Interviewer: The target is a Methanocella dinitrogenase iron-molybdenum cofactor biosynthesis domain-containing protein: MTRLAAPVSSPEGPGSTVSDHFAMSEDFAILEAEGDRIVSIEFAHNEKADDTKAAEFIADKGVEVVLAGRIGSCMTRIFHERGIKIFCGAEGTVEEAFKQYVAGRLMEVSPNPYQL

The starting binder is: GEKLEKAIDFIFENEFFFKAIRSLRKDEAIFEKVKKQYRVKNGYFIVENEEEIKKIAREMIEFLKFLIEKVTDPELKEFVKFFLERLERALNQ

Predicted structure:
């Protein structure tokens, strides 16, 4: 069972659209998945959505993976410090983004591309 | 310094950069190379370490050249050329 998060434009179930800019979203889909299958989707709302607080809010949900359209370096750093994997380039609905993730069609943001 | 970091962030976060990458998604062999070459400044990157930033910039330049070669949409190709020119200018200042 894998716990994933994705930013959404509005919480409308599996058809919710992934928000293109992570830091500007106040709503997030929290997915539970088994392999290539979504088991459940819940939504979380964060009223104070600056980059640091948004990233910490999501990390505190115990997610292992974040699916994003675009994501900035501030949030990337926080997720990586918490051991959270990040996949970017997602588009479409939450369900479509998950399918893109399973199919290997997203880009992983490397935690140490230069061994820093 | 900060000029180079800002250029890198602008490109990595740019809508057209992601459109260019996504246009290559259907070709599995090409996209596997895109995934390998894709690099994002991570949270461990120290902004005062100019040599590490220049290293990232040089690798990103090679990645942008690869994208220019593979992207077929003329508008997206021109955006990637613009990103390459901007990054090269910032690296040489």
């Amino acid at each position: 069972m894998t716990r994933l998060a994705a930013p959404v434009s509005s919480p409308e179930g599996p058809g919710s659209t992934v928000s293109d800019h992570f830091a500007m979203s106040e709503d997030f889909a929290i997915l539970e998945a088994e392999g290539d299958r979504i088991v459940s989707i819940e939504f979380a709302h964060n009223e104070k959505a600056d980059d640091t607080k948004a990233a910490e809010f999501i990390a505190d949900k115990g997610v292992e993976v974040v699916l994003a359209g675009r994501i900035g370096s501030c949030m990337t750093r926080i997720f990586h410090e918490r051991g959270i994997k990040i996949f970017c380039g997602a588009e479409g609905t939450v369900e479509e983004a998950f399918k893109q993730y399973v199919a290997g069609r997203l880009m992983e943001v490397s935690p140490n591309p230069y061994q820093l | 310094g900060e000029k180079l970091e800002k250029a890198i962030d602008f490109i990595f976060e740019n809508e057209f950069f992601f459109k260019a990458i996504r246009s290559l998604r259907k070709d599995e062999a090409i996209f596997e190379k895109v995934k390998k070459q894709y690099r994002v400044k991570n949270g461990y990157f120290i902004v005062e370490n100019e040599e590490e930033i220049k290293k990232i910039a040089r690798e990103m330049i090679e990645f942008l050249k690869f994208l220019i070669e593979k992207v077929t949409d003329p508008e997206l190709k021109e955006f990637v050329k613009f990103f390459l020119e901007r990054l090269e200018r910032a690296l040489n200042q």

Where do they meet?

Designer: Mainly at target loops around R70, E91 and G104 to P113, plus the helix carrying S73 to H80. Every structure and outcome here is computed, with no laboratory measurement.

Interviewer: Binder G43, in helix 3, grazes target S73. Would G43A improve binding?

Designer: Probably, yes, and it becomes the baseline. A43 rests against target P113 and Y114. Alanine may steady the helix while adding a little nonpolar surface.

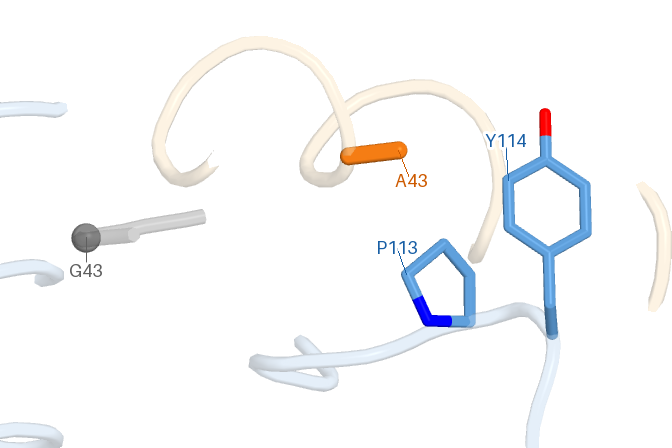
G43A beside P113 and Y114, with the old side chain gray, the new orange and target residues blue. These views use one predicted model apiece and draw its polar contacts as dashes; the discussion ignores those that don't recur across predictions.

Interviewer: Binder N42 brushes target V109 and S110, and I46 contacts N112. Does N42S+I46F weaken binding?

Designer: It is predicted to be far stronger, so both changes stay. S42 touches V109 and hydrogen-bonds to the S110 backbone. F46 reaches T76, R77, H80, V109, S110 and P113, plausibly bridging the target's helix and loop. Neither change can take sole credit.

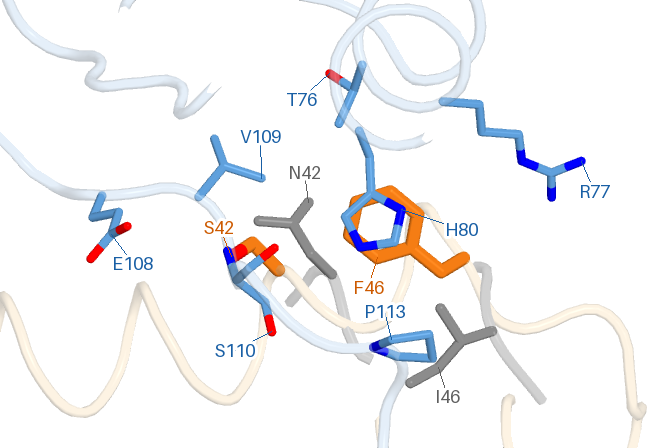
N42S+I46F among T76, R77, H80, V109 and S110.

Interviewer: Binder loop residue N14 hardly meets target R70. Does N14E undermine the baseline?

Designer: No, it keeps pace in the prediction, and the baseline stands. Glutamate could pair with arginine, but E14 remains just as peripheral.

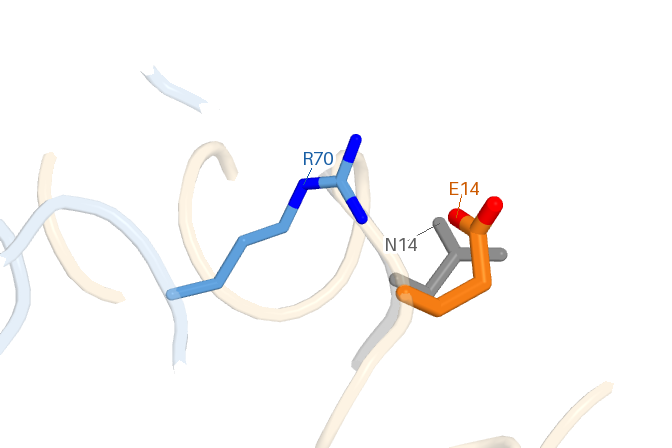
N14E near R70.

Interviewer: Binder A43 now just skims target S110. With A43L, would the binder hold more firmly?

Designer: No, the predicted hold is far weaker, with no reliable placement on the target. Perhaps there is room for a methyl group but not for leucine.

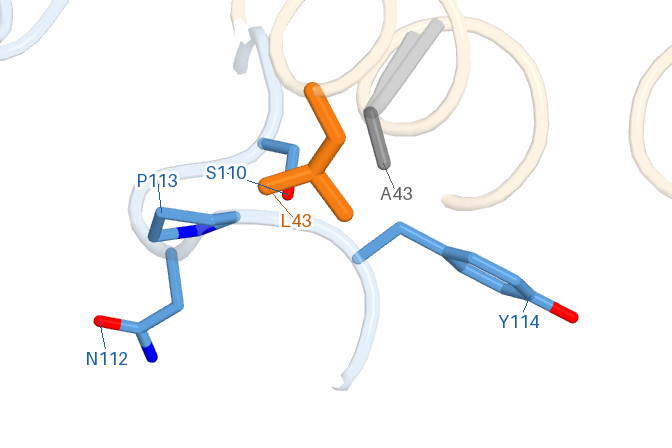
A43L, overlaid on the earlier pose, near S110, N112, P113 and Y114.

Interviewer: Binder E15 and E48 form salt bridges with target R70 and R77 respectively, though E15 also lies near acidic D20. Would E15A+E48Y help?

Designer: Probably not; it looks far worse, and the pose becomes uncertain. Losing both charge pairs may be responsible, but the changes cannot be separated.

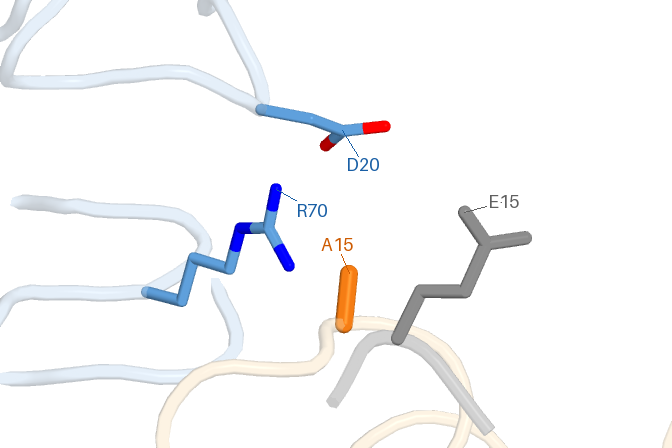
E15A beside D20 and R70.

Interviewer: Binder K26, in a loop, lightly touches target R105. I wonder whether K26E makes a weaker binder.

Designer: Stronger, the prediction says, and this is the new baseline. E26 has no steady contact in this model, although later ones pair it with R105. Replacing a positive charge near that arginine plausibly helps. Meanwhile, binder E13 gains a hydrogen bond to target H21, and binder R22 replaces R25 in bonding to the G89 backbone.

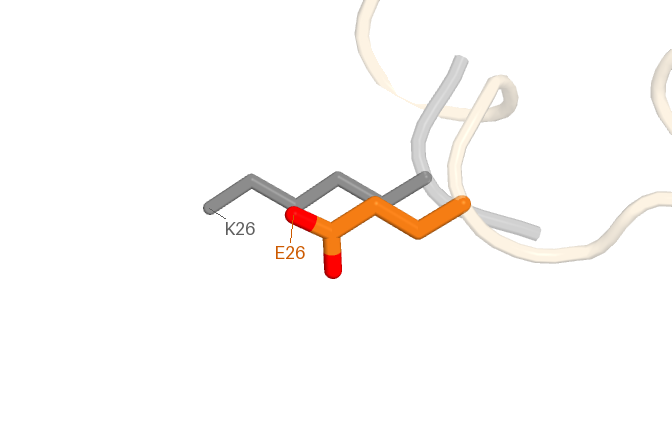
K26E, with no target residue close enough to draw.

Interviewer: Binder R25 pairs with target E91, close to the like-charged R105. Binder R39 pairs with E108 and contacts P111. Does R25M+R39N undercut the baseline?

Designer: Yes, heavily, as modelled. M25 lies against R105, while N39 touches S110 and bonds to the E108 backbone. These neutral contacts apparently cannot replace the two salt bridges.

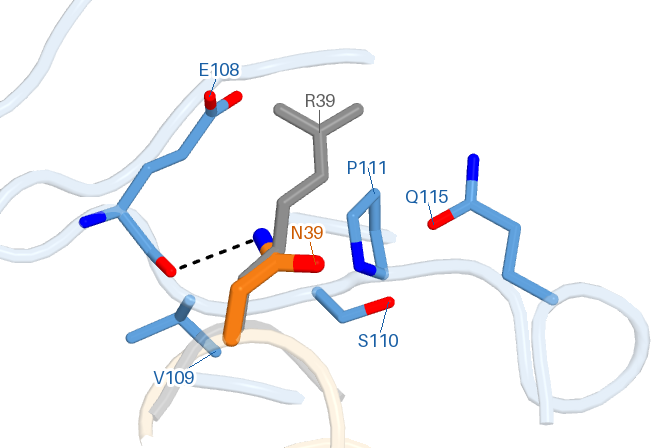
R39N beside E108, V109, S110 and P111.

Interviewer: Binder F45 sits against target S73, T76 and V109. Would F45Q give a firmer grip?

Designer: No, a much looser one is expected. Q45 keeps S73 and T76, and its backbone bonds to R77, but both it and binder F46 lose V109. A polar amide seems ill suited to this packing.

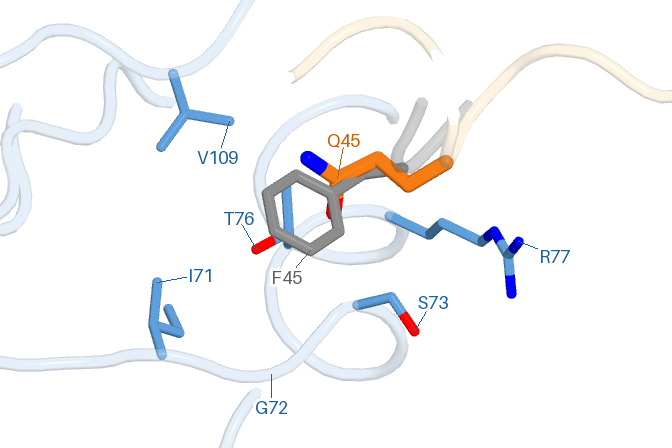
F45Q near S73, T76, R77 and V109.

Interviewer: Would R39M+F45W be an improvement, given R39's pairing with target E108 and F45's contacts with S73, T76 and V109?

Designer: Probably not; it looks worse. W45 retains all three neighbours, while M39 touches S110 and P111 but cannot form the salt bridge. The missing charge is a reasonable suspect, though tryptophan's bulk could also matter.

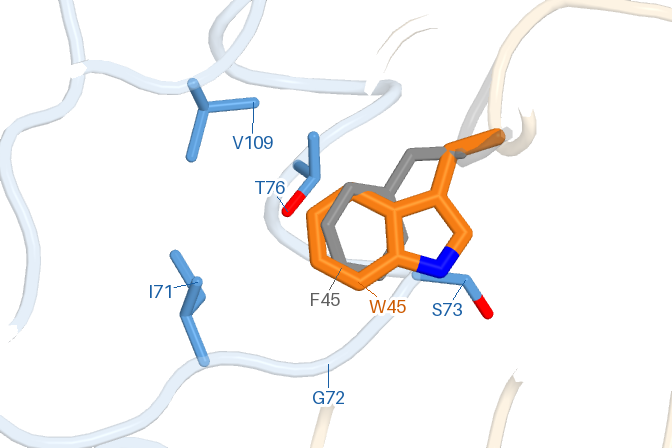
F45W near S73, T76 and V109.

Interviewer: Could you tell me whether R39F alone, replacing the arginine against target E108 and P111, weakens binding?

Designer: Yes, it is predicted to be far weaker. The ring spreads along E108 to P111, yet the salt bridge is gone. This single change suggests that charge matters more here than coverage.

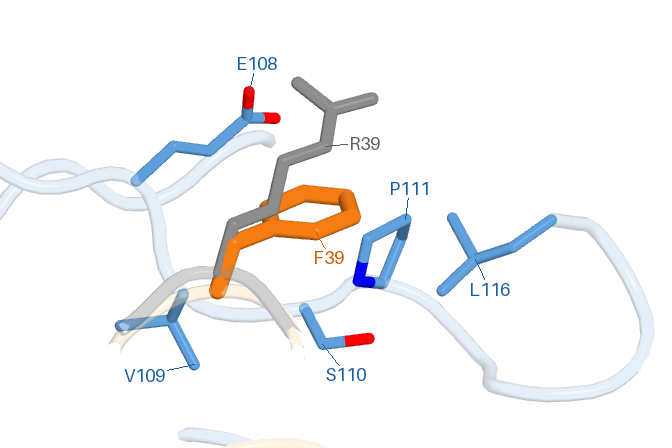
R39F along E108, V109, S110 and P111.

Interviewer: Binder R22, in helix 2, pairs with target E91 and bonds to the G89 backbone. Does R22F undermine that?

Designer: Yes, the design is computed to be far worse. F22 settles against G89 and M107, but a phenyl ring can supply neither polar interaction, which likely explains the drop.

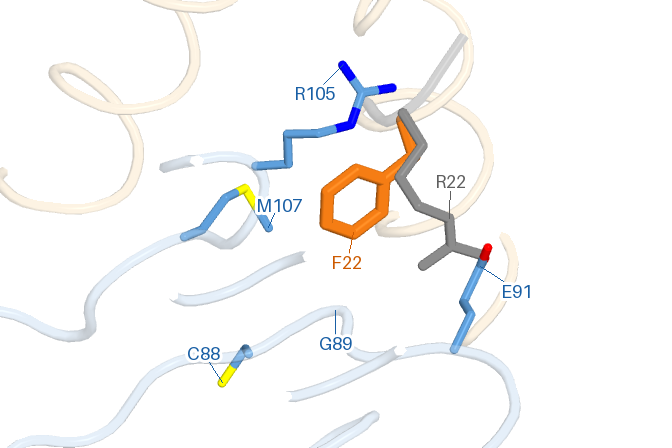
R22F near G89, E91 and M107.

Interviewer: Binder F18 contacts target R70, C88, G89 and M107. With F18Y, would the hold be firmer?

Designer: Yes, firmer by prediction, so Y18 joins the baseline. It keeps R70, C88 and G89 but loses M107, and binder E48 loses its bridge to R77. The hydroxyl forms no evident bond to the target, so the contacts leave the gain unexplained.

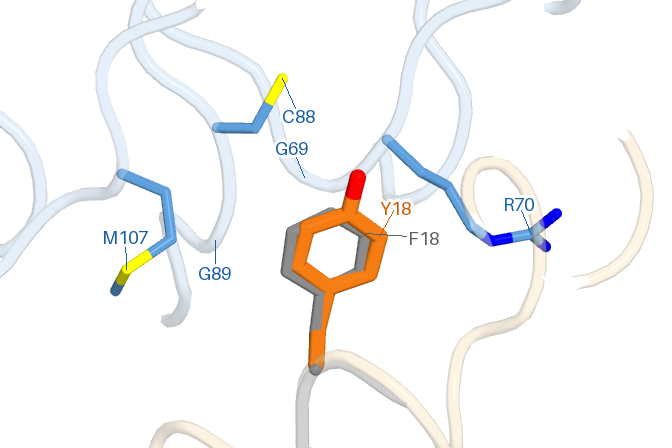
F18Y among R70, C88, G89 and M107.

Interviewer: Binder E26 now pairs with target R105, and R39 with E108. Would E26D+R39Y do better?

Designer: Probably not; it looks far worse. D26 preserves its salt bridge, whereas Y39 trades E108 and P111 for S110 and P113. Given R39F, I suspect the missing arginine, without clearing D26.

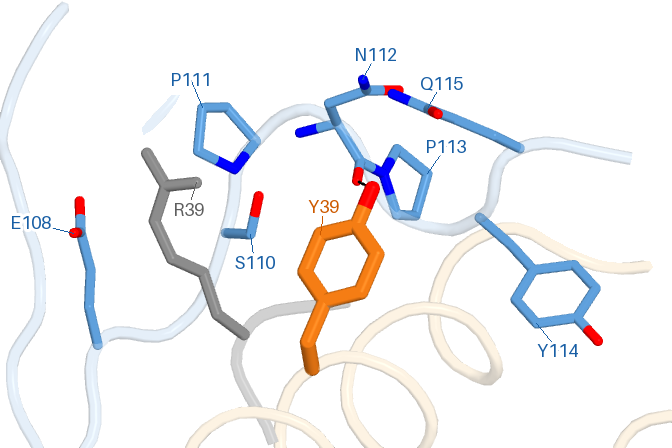
R39Y near E108, S110, P111 and P113.

Interviewer: Does E26P, replacing that acidic partner of target R105, make a weaker binder?

Designer: Yes, far weaker in the prediction, and no dependable pose emerges. Proline removes the charge and restricts the backbone, possibly distorting the loop between helices 2 and 3.

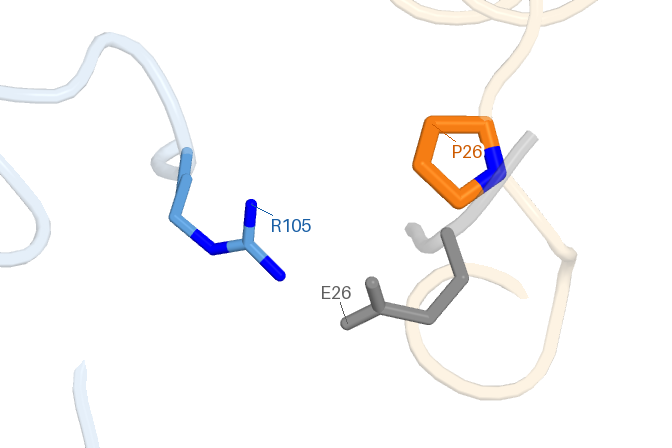
E26P, overlaid on the earlier pose, near R105.

Interviewer: Binder F45 still touches target S73, T76 and V109, and its backbone bonds to R77. Does F45A erode the baseline?

Designer: Yes, it is modelled as worse. Only the backbone bond survives. Together with F45Q, this suggests that the ring's nonpolar packing matters.

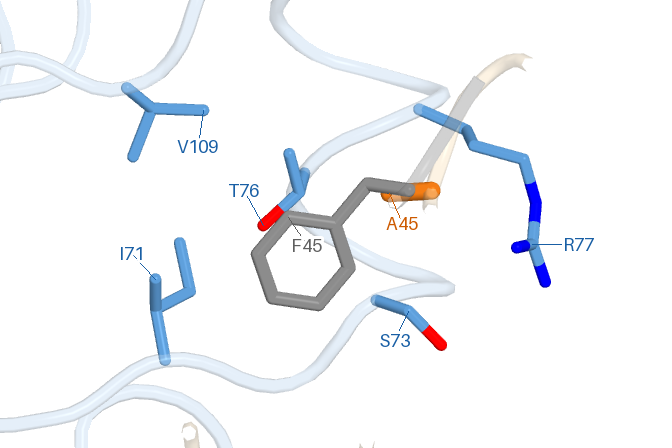
F45A near S73, T76, R77 and V109.

Interviewer: Binder R25 pairs with target E91 and leans on R105. Would R25K hold more tightly?

Designer: No, much less tightly, by prediction. K25 loses E91 and only grazes R105. Positive charge alone seems insufficient; arginine's reach and flat guanidinium group probably count.

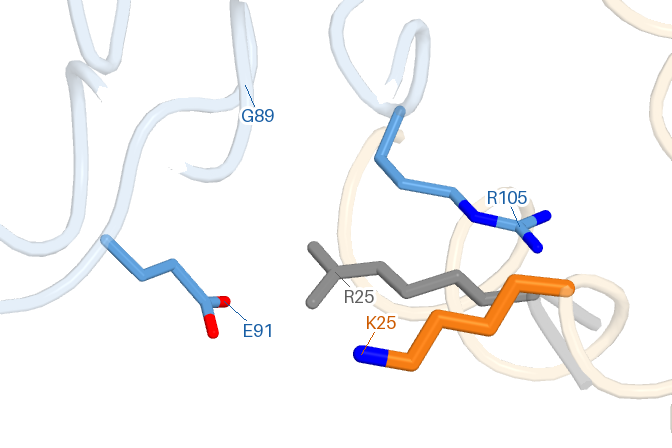
R25K near G89, E91 and R105.

Interviewer: Binder E13 bonds to target H21 and touches G72, with a backbone bond to R70. Binder Y38 lies along M107 to V109. Would E13S+Y38H improve things?

Designer: Probably not; it looks far worse. S13 retains only the backbone bond. H38 keeps M107 and bonds to the E108 backbone but loses V109. Both side chains shrink, and either could be responsible.

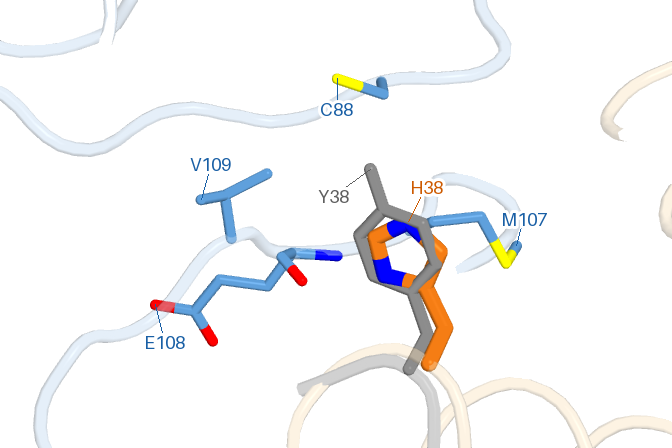
Y38H near C88, M107, E108 and V109.

Interviewer: Which design comes out best?

Designer: F18Y+K26E+N42S+G43A+I46F, predicted to be far better than the start, with a confidently modelled interface: GEKLEKAIDFIFENEFFYKAIRSLREDEAIFEKVKKQYRVKSAYFFVENEEEIKKIAREMIEFLKFLIEKVTDPELKEFVKFFLERLERALNQ

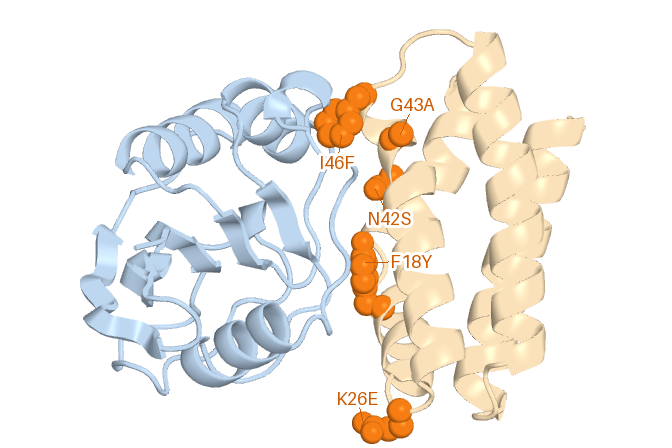
The final complex, target pale blue and binder pale orange, with changed side chains as orange spheres.

Interviewer: What does this target want from a binder?

Designer: The predictions favor arginines at binder positions 22 and 25 facing target E91, another at 39 facing E108, and glutamate at 26 near R105. They favor tyrosine at 18 against R70, C88 and G89, and phenylalanine at 45 against T76 and V109. Alanine suits 43, while S42 and F46 are supported as a pair. Keeping E13 and Y38 looks prudent, though their evidence is also joint.

They argue against trading those arginines for neutral side chains, even ones that cover more of the target, and against lysine at 25, proline at 26, leucine at 43, or a small or polar residue at 45.